Side-chain swaps in a nanobody against a Paenibacillus helix-turn-helix protein

How can a binder cover oily side chains while satisfying the charges right beside them? This site, on a helix-turn-helix domain-containing protein from Paenibacillus, mixes leucines and alanines with acidic and basic residues and exposed backbone. The binder is a nanobody, with three binding loops called CDR1, CDR2 and CDR3.

Target sequence: MNGTEFGAYLKQLRKRKGLTMMDVKDLCGISTPYMSQLETGYKGVLPSPEILRKLSAALGVTHIGMMIKAGHVTEDEVLTMRREHGIYD

Starting nanobody: EVQLQASGGGLVQAGGSLRLSCAASGSIFGLLMTAWYRQSPGKERELVAKSVAGRTRYADSVKGRFTISNDAAKNTVDLQMNSLKPEDTAVYYCNALALLRYGGITTNELVWGQGTQVTVSS

This is the structural model for those sequences.
Amino acid sequence: MNGTEFGAYLKQLRKRKGLTMMDVKDLCGISTPYMSQLETGYKGVLPSPEILRKLSAALGVTHIGMMIKAGHVTEDEVLTMRREHGIYD
Amino acid sequence: EVQLQASGGGLVQAGGSLRLSCAASGSIFGLLMTAWYRQSPGKERELVAKSVAGRTRYADSVKGRFTISNDAAKNTVDLQMNSLKPEDTAVYYCNALALLRYGGITTNELVWGQGTQVTVSS
């Protein structure tokens, strides 16, 4: 996904869980200005794996699933790494 | 599967008090967010009180009169309603972002309870 598409995914997921941006901050510490930037795709900033761990926990999805959607890894790369190293299990 | 059950509604005179309770059942082992909403006839459902990570928020119309509280051991959320007014007459619903475990995976799900009627007479 590009930054705008990923931002829309985050916004849709947050809303489906009934959470405001302040609720996300309370759950995982991500500031409301930064969450707004992520949801809008501002400057195309790709959130770090650490930020995605916080978001995935608050939003009730897997960290690796969110990493794939953000473009940190592809699904094929994850399957390859599982067979060779078990790093993402 | 997972359910919330609200109880404690009824008829009360203005100035009175009621305590609503909402109990989680099924495979729920924690509540990340708890909230009470109300809906009066002909109106949209509105937020009354919310608790997230120990922080509480209230609608302006109920501040100082209503208190939300949790019992993590019982997986319940209560709403203490004091100094009730006829304008508080509504169906009250509880809602929660529930922690669930399926096959070793932890996730969360937004769950709504059935409503309980609160009627405040003049």

All structures and binding effects here are computed, and only experiments could confirm them. Numbering is sequential along each chain rather than by an antibody scheme, and residues belong to the nanobody unless marked as the target's.

At the start, CDR2 faces target D23, D26 and L27 on a helix, while CDR3 meets target K17, L19, A58 and G60. Each variant is made from the parent, the best design so far, and replaces it only by coming out ahead.

1. Q: Y102 in CDR3 has no steady target contact. What does Y102G do? A: The modelled interaction gets much weaker, with no reliable pose. Glycine may make the loop too flexible to hold its shape.

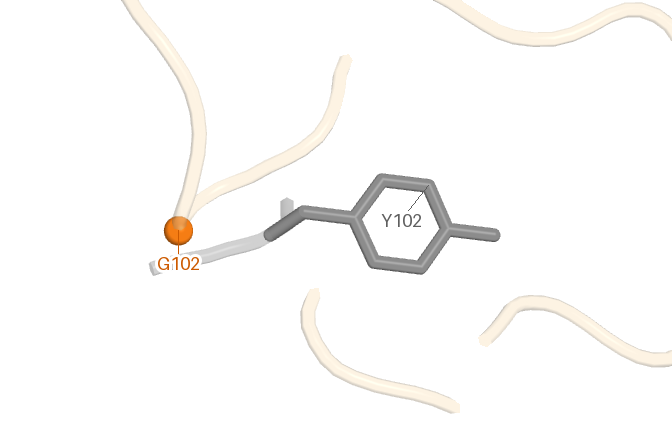
Y102G, with no target residue near enough to draw; close-ups show old side chains in gray, new ones in orange and target residues in blue. In every panel, a dashed line is a polar contact in that particular model; the text follows the consensus of the predictions, so the two can differ.

2. Q: I28 in CDR1 makes no lasting contact, while N108 in CDR3 hydrogen-bonds to target K17 and the backbone of target A58. How does I28S with N108T fare? A: It comes out behind in the prediction and cannot be placed confidently. Threonine probably cannot reproduce the amide's hydrogen bonds, though I28S may contribute.

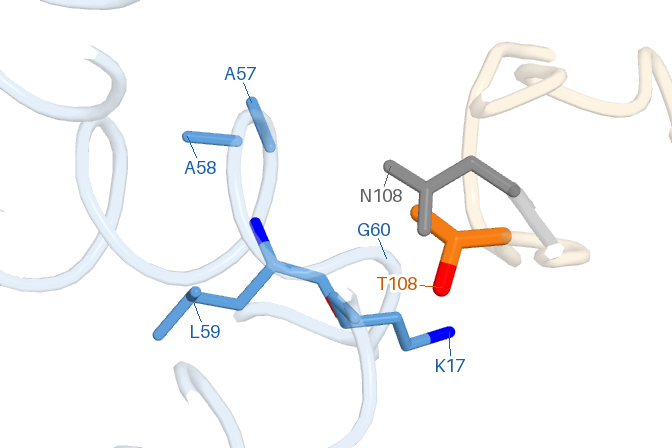
N108T laid onto the parent's pose, with target K17, A58 and G60.

3. Q: In CDR3, T107 hydrogen-bonds to the backbone of target G60, and L110 rests against target K17. What follows from T107V with L110Y? A: The prediction is about level, so the parent stays. The pose shifts: V107 loses its contact, while Y110 touches target K17, L59 and G60 and bonds to the backbone of target A58. K50 and R57 each trade a salt bridge for hydrogen bonding to target backbone, so gains and losses may cancel.

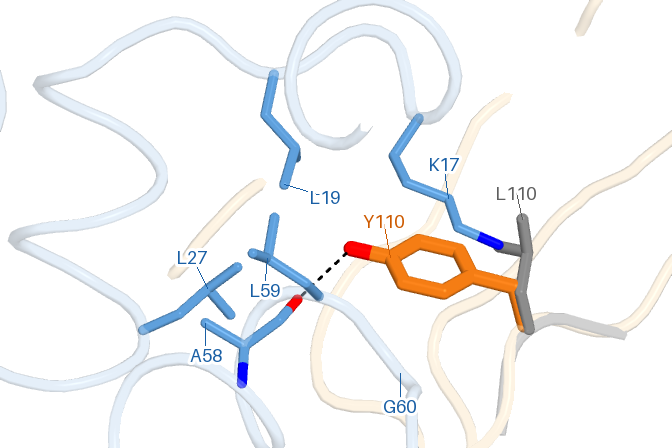
L110Y with the parent laid onto the new pose, near target K17, A58, L59 and G60.

4. Q: Neither L99 nor I105 in CDR3 touches the target consistently. What about L99Q with I105Y? A: The modelled interaction gets stronger, and this becomes the parent. Neither new residue makes a steady contact, while N108 settles against target G60 and loses a hydrogen bond to target K17. These contacts do not explain the gain or single out either swap.

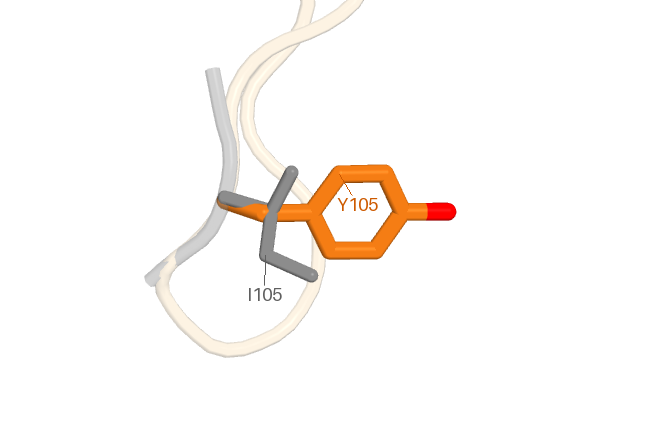
I105Y, with no target residue close enough to show.

5. Q: Y102 still lacks a regular target partner. What happens with Y102K? A: The swap is computed to be favorable and is carried forward. K102 has no steady contact either, but N108 regains its bond to target K17 and leaves target G60. The benefit may be indirect, through loop shape or charge.

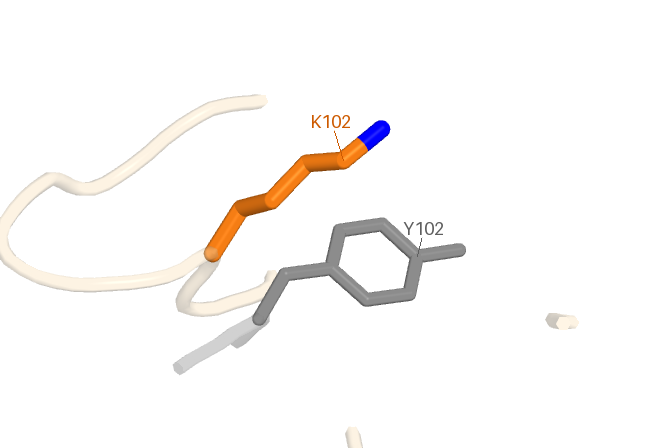
Y102K, with no target residue in drawing range.

6. Q: F29 in CDR1 and A98 in CDR3 have no stable contacts. How does F29L with A98I compare? A: The pair is computed to be unfavorable. Neither gains a contact, and N108 again exchanges a bond to target K17 for contact with target G60. That exchange also accompanies the gain in variant 4, so it hardly explains this loss.

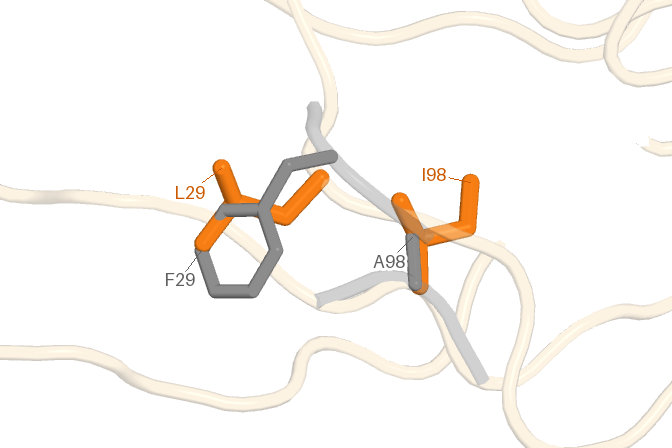
F29L and A98I, with no target residue near enough to appear.

7. Q: V52 in CDR2 lies against target D23, D26 and L27, and L110 against target K17. What do V52Y and L110Y do together? A: The variant falls far behind in the prediction, without a dependable pose. Since L110Y is tolerated in variant 3, crowding at 52 is the likelier cause, though untested alone.

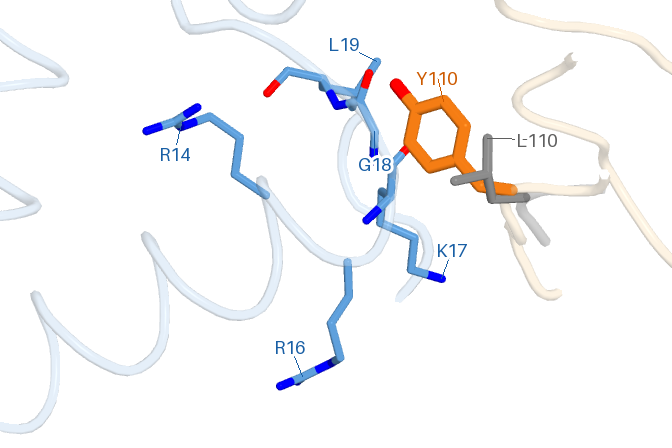
L110Y laid onto the parent's pose, with target R16, K17, G18 and L19.

8. Q: A98 makes no persistent target contact. What does A98L do alone? A: The modelled interaction weakens sharply, and the pose is uncertain. Together with variant 6, this suggests that bulk here disturbs the base of CDR3.

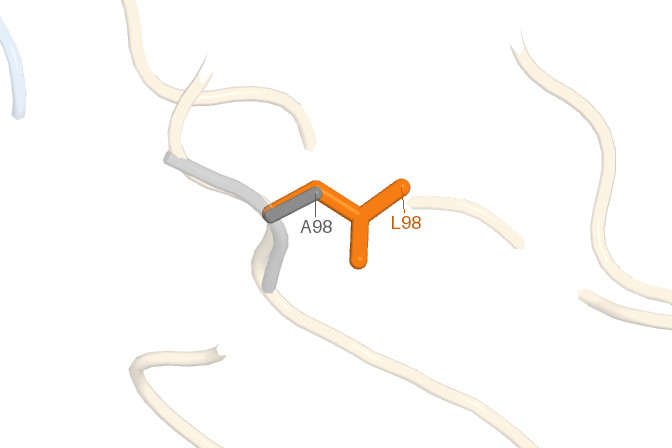
A98L laid onto the parent's pose, with no target residue close enough to draw.

9. Q: L32 in CDR1 leans on target L27. How does L32W fare? A: It is computed to be strongly unfavorable, and no trustworthy pose emerges. Tryptophan is hydrophobic too, but its broad ring may not fit where the two leucines meet.

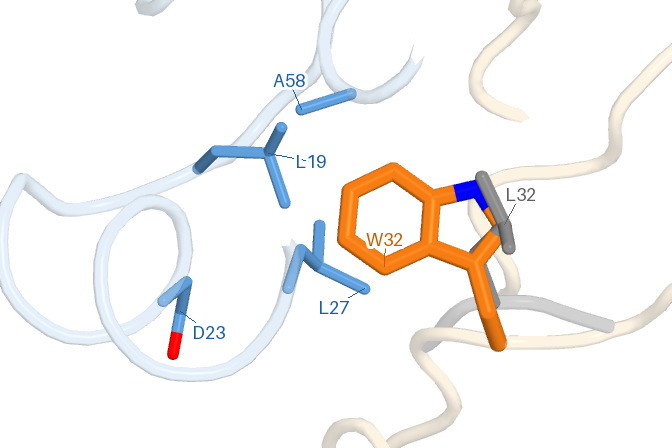
L32W laid onto the parent's pose, with target L19, D23, L27 and A58.

10. Q: K102 has no steady partner on the target. What does K102R change? A: The prediction is essentially unchanged, and lysine stays. Arginine finds no lasting contact either, suggesting that either long, positive side chain serves here.

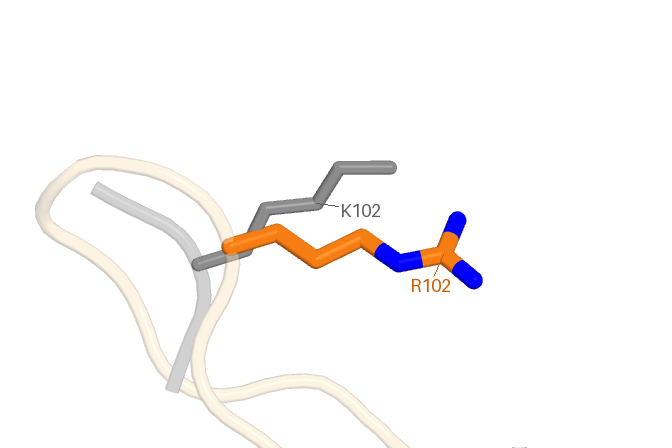
K102R, with no target residue within drawing distance.

11. Q: V52 touches target D23, D26 and L27, while L97 in CDR3 touches target K17 and L19. What about V52I with L97F? A: The modelled interaction gets far weaker, with no convincing placement. Both swaps stay nonpolar but add volume, so at least one position probably has little spare room.

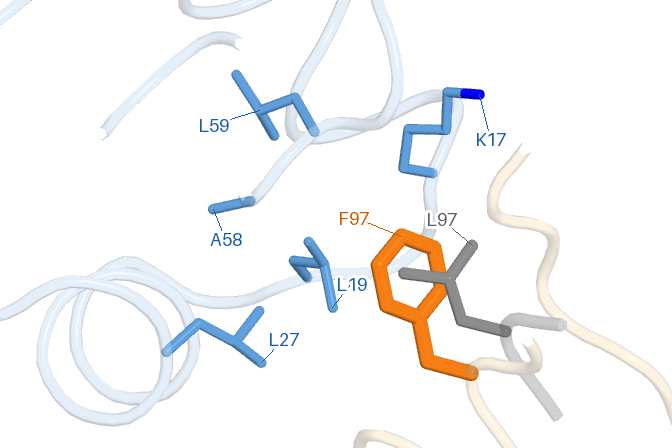
L97F with target K17, L19, L27, A58 and L59.

12. Q: With V52 sitting against target D23, D26 and L27, what does V52D do? A: It comes out far behind in the prediction and has no reliable pose. Aspartate would give up nonpolar contact and bring a negative charge beside two others, which likely repel it.

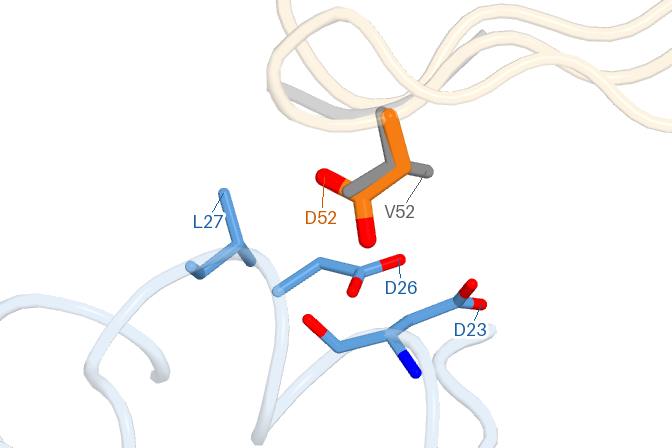
V52D laid onto the parent's pose, with target D23, D26 and L27.

13. Q: A53 in CDR2 touches target D26, and in the current parent Y105 rests on target T62. How does A53V with Y105K compare? A: The pair is computed to be highly unfavorable, leaving the pose unresolved. Valine may crowd the target helix, lysine may lose the ring's packing, or both.

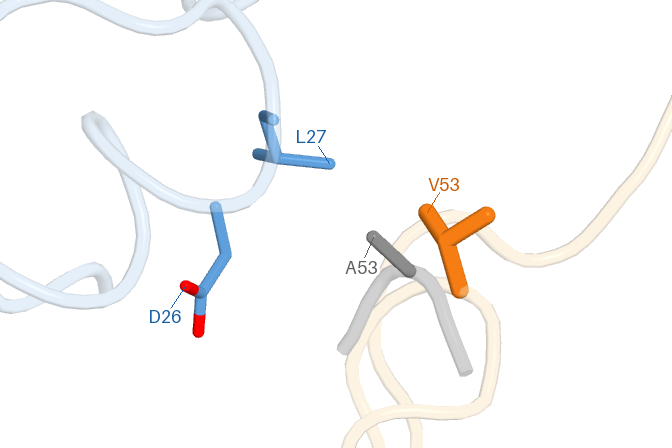
A53V laid onto the parent's pose, with target D26 and L27.

14. Q: L32 meets target L27, and L97 meets target K17 and L19. What follows from L32R with L97E? A: The modelled interaction becomes much weaker, with no credible pose. Although the target offers opposite charges nearby, burying charged groups against its leucines probably costs more than any salt bridge returns.

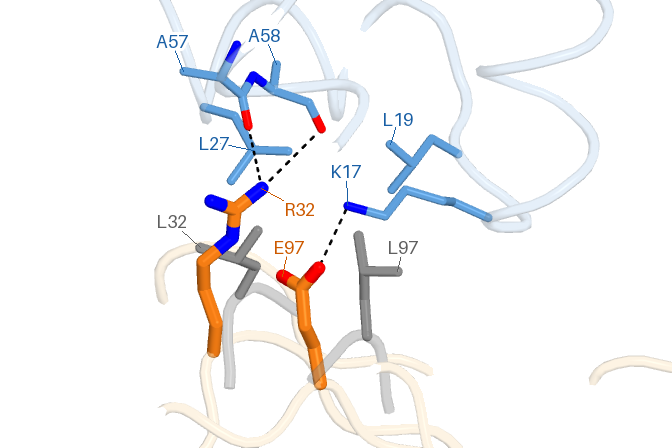
L32R and L97E with target K17, L19, L27, A57 and A58.

15. Q: L32 contacts target L27, and R55 in CDR2 forms a salt bridge with target D26. What do L32P and R55S do? A: The prediction puts this variant far behind. Both new residues only graze those partners, A53 leaves target D26, and N108 trades a bond to target K17 for contact with target G60. Lost packing and lost charge pairing may both contribute.

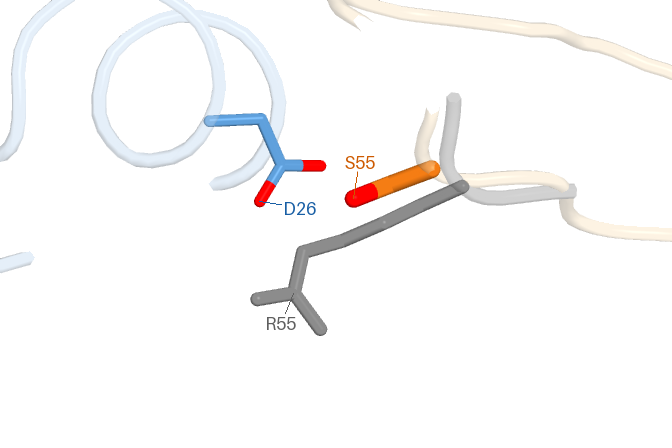
R55S with target D26.

16. Q: V52 sits against target D23, D26 and L27, and N108 bonds to target K17 and A58. How does V52R with N108S fare? A: It is computed to be very unfavorable, with no settled pose. Arginine may be too large despite its complementary charge, and serine may be too short to keep asparagine's bonds.

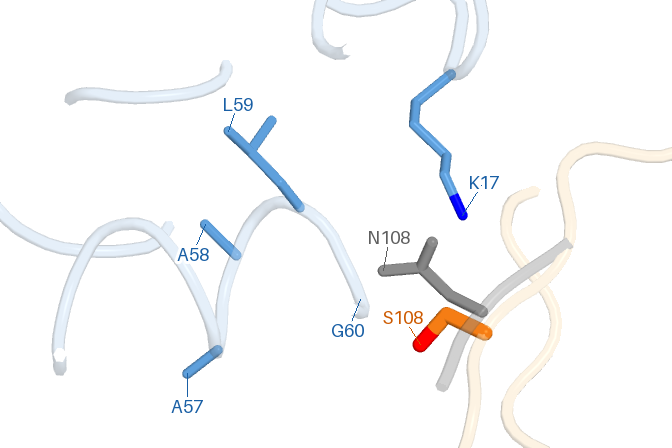
N108S laid onto the parent's pose, with target K17, A58 and G60.

17. Q: L100 in CDR3 has no consistent target contact. What happens with L100F? A: The variant comes out ahead in the prediction and becomes the parent. F100 makes no steady contact itself, but M33 in CDR1 now touches target L19. The ring may help arrange the loops.

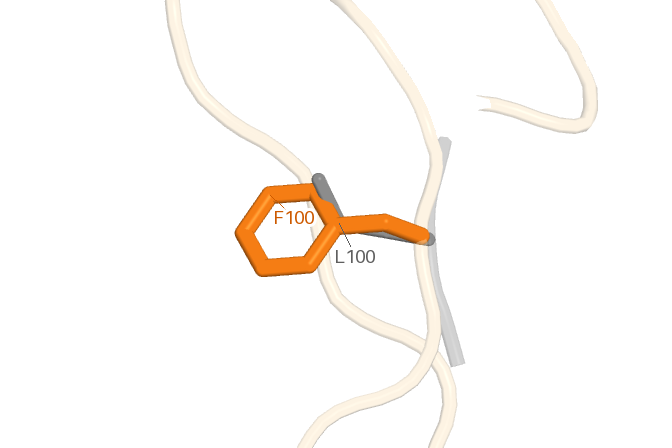
L100F, with no target residue near enough to show.

18. Q: L97 lies against target K17 and L19. What does L97I do? A: The modelled interaction gets weaker. I97 keeps both partners, and N108 adds a hydrogen bond to the backbone of target A57, so the contacts do not explain the loss. Branching nearer the backbone may fit less well.

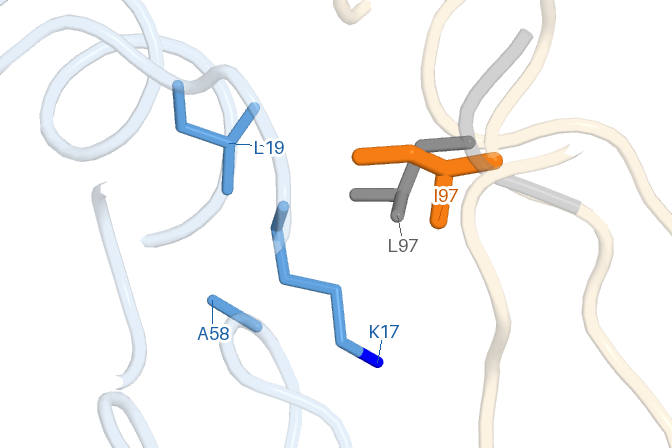
L97I with target K17, L19 and A58.

The best design is variant 17, carrying L99Q, L100F, Y102K and I105Y. It comes out far ahead of the start in the prediction, with moderate confidence in its interface.

Final nanobody: EVQLQASGGGLVQAGGSLRLSCAASGSIFGLLMTAWYRQSPGKERELVAKSVAGRTRYADSVKGRFTISNDAAKNTVDLQMNSLKPEDTAVYYCNALAQFRKGGYTTNELVWGQGTQVTVSS

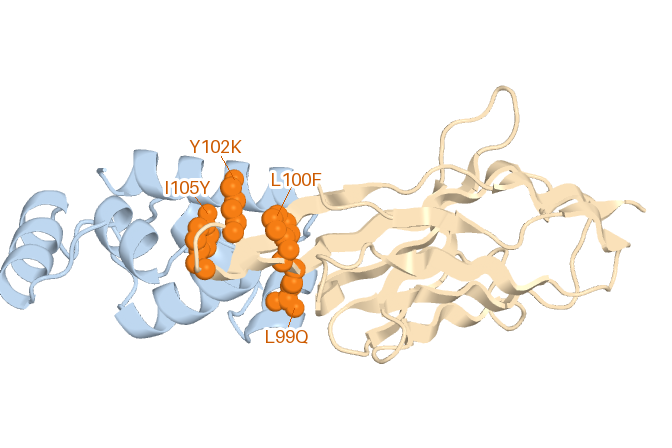
The final complex, with the target in pale blue, the nanobody in pale orange and side chains that differ from the start as orange spheres.

For this target, the predictions favor a compact nonpolar center: L32 and V52 against target L27, M33 and L97 against target L19, and a small A53 beside target D26. Around it, positive K50 and R55 pair with target D23 and D26. L110 and the amide-bearing N108 engage target K17, N108 and T107 hydrogen-bond to the backbone of target A58 and G60, and Y105 rests on target T62.

The predicted gains come from CDR3 positions with little direct contact: phenylalanine at 100, a long positive residue at 102, and Q99 with Y105 as a pair. Single swaps argue against glycine at 102, leucine at 98, tryptophan at 32, aspartate at 52 and isoleucine at 97. Paired swaps suggest, less certainly, keeping N108 and R55 and avoiding added bulk or charge in the nonpolar center.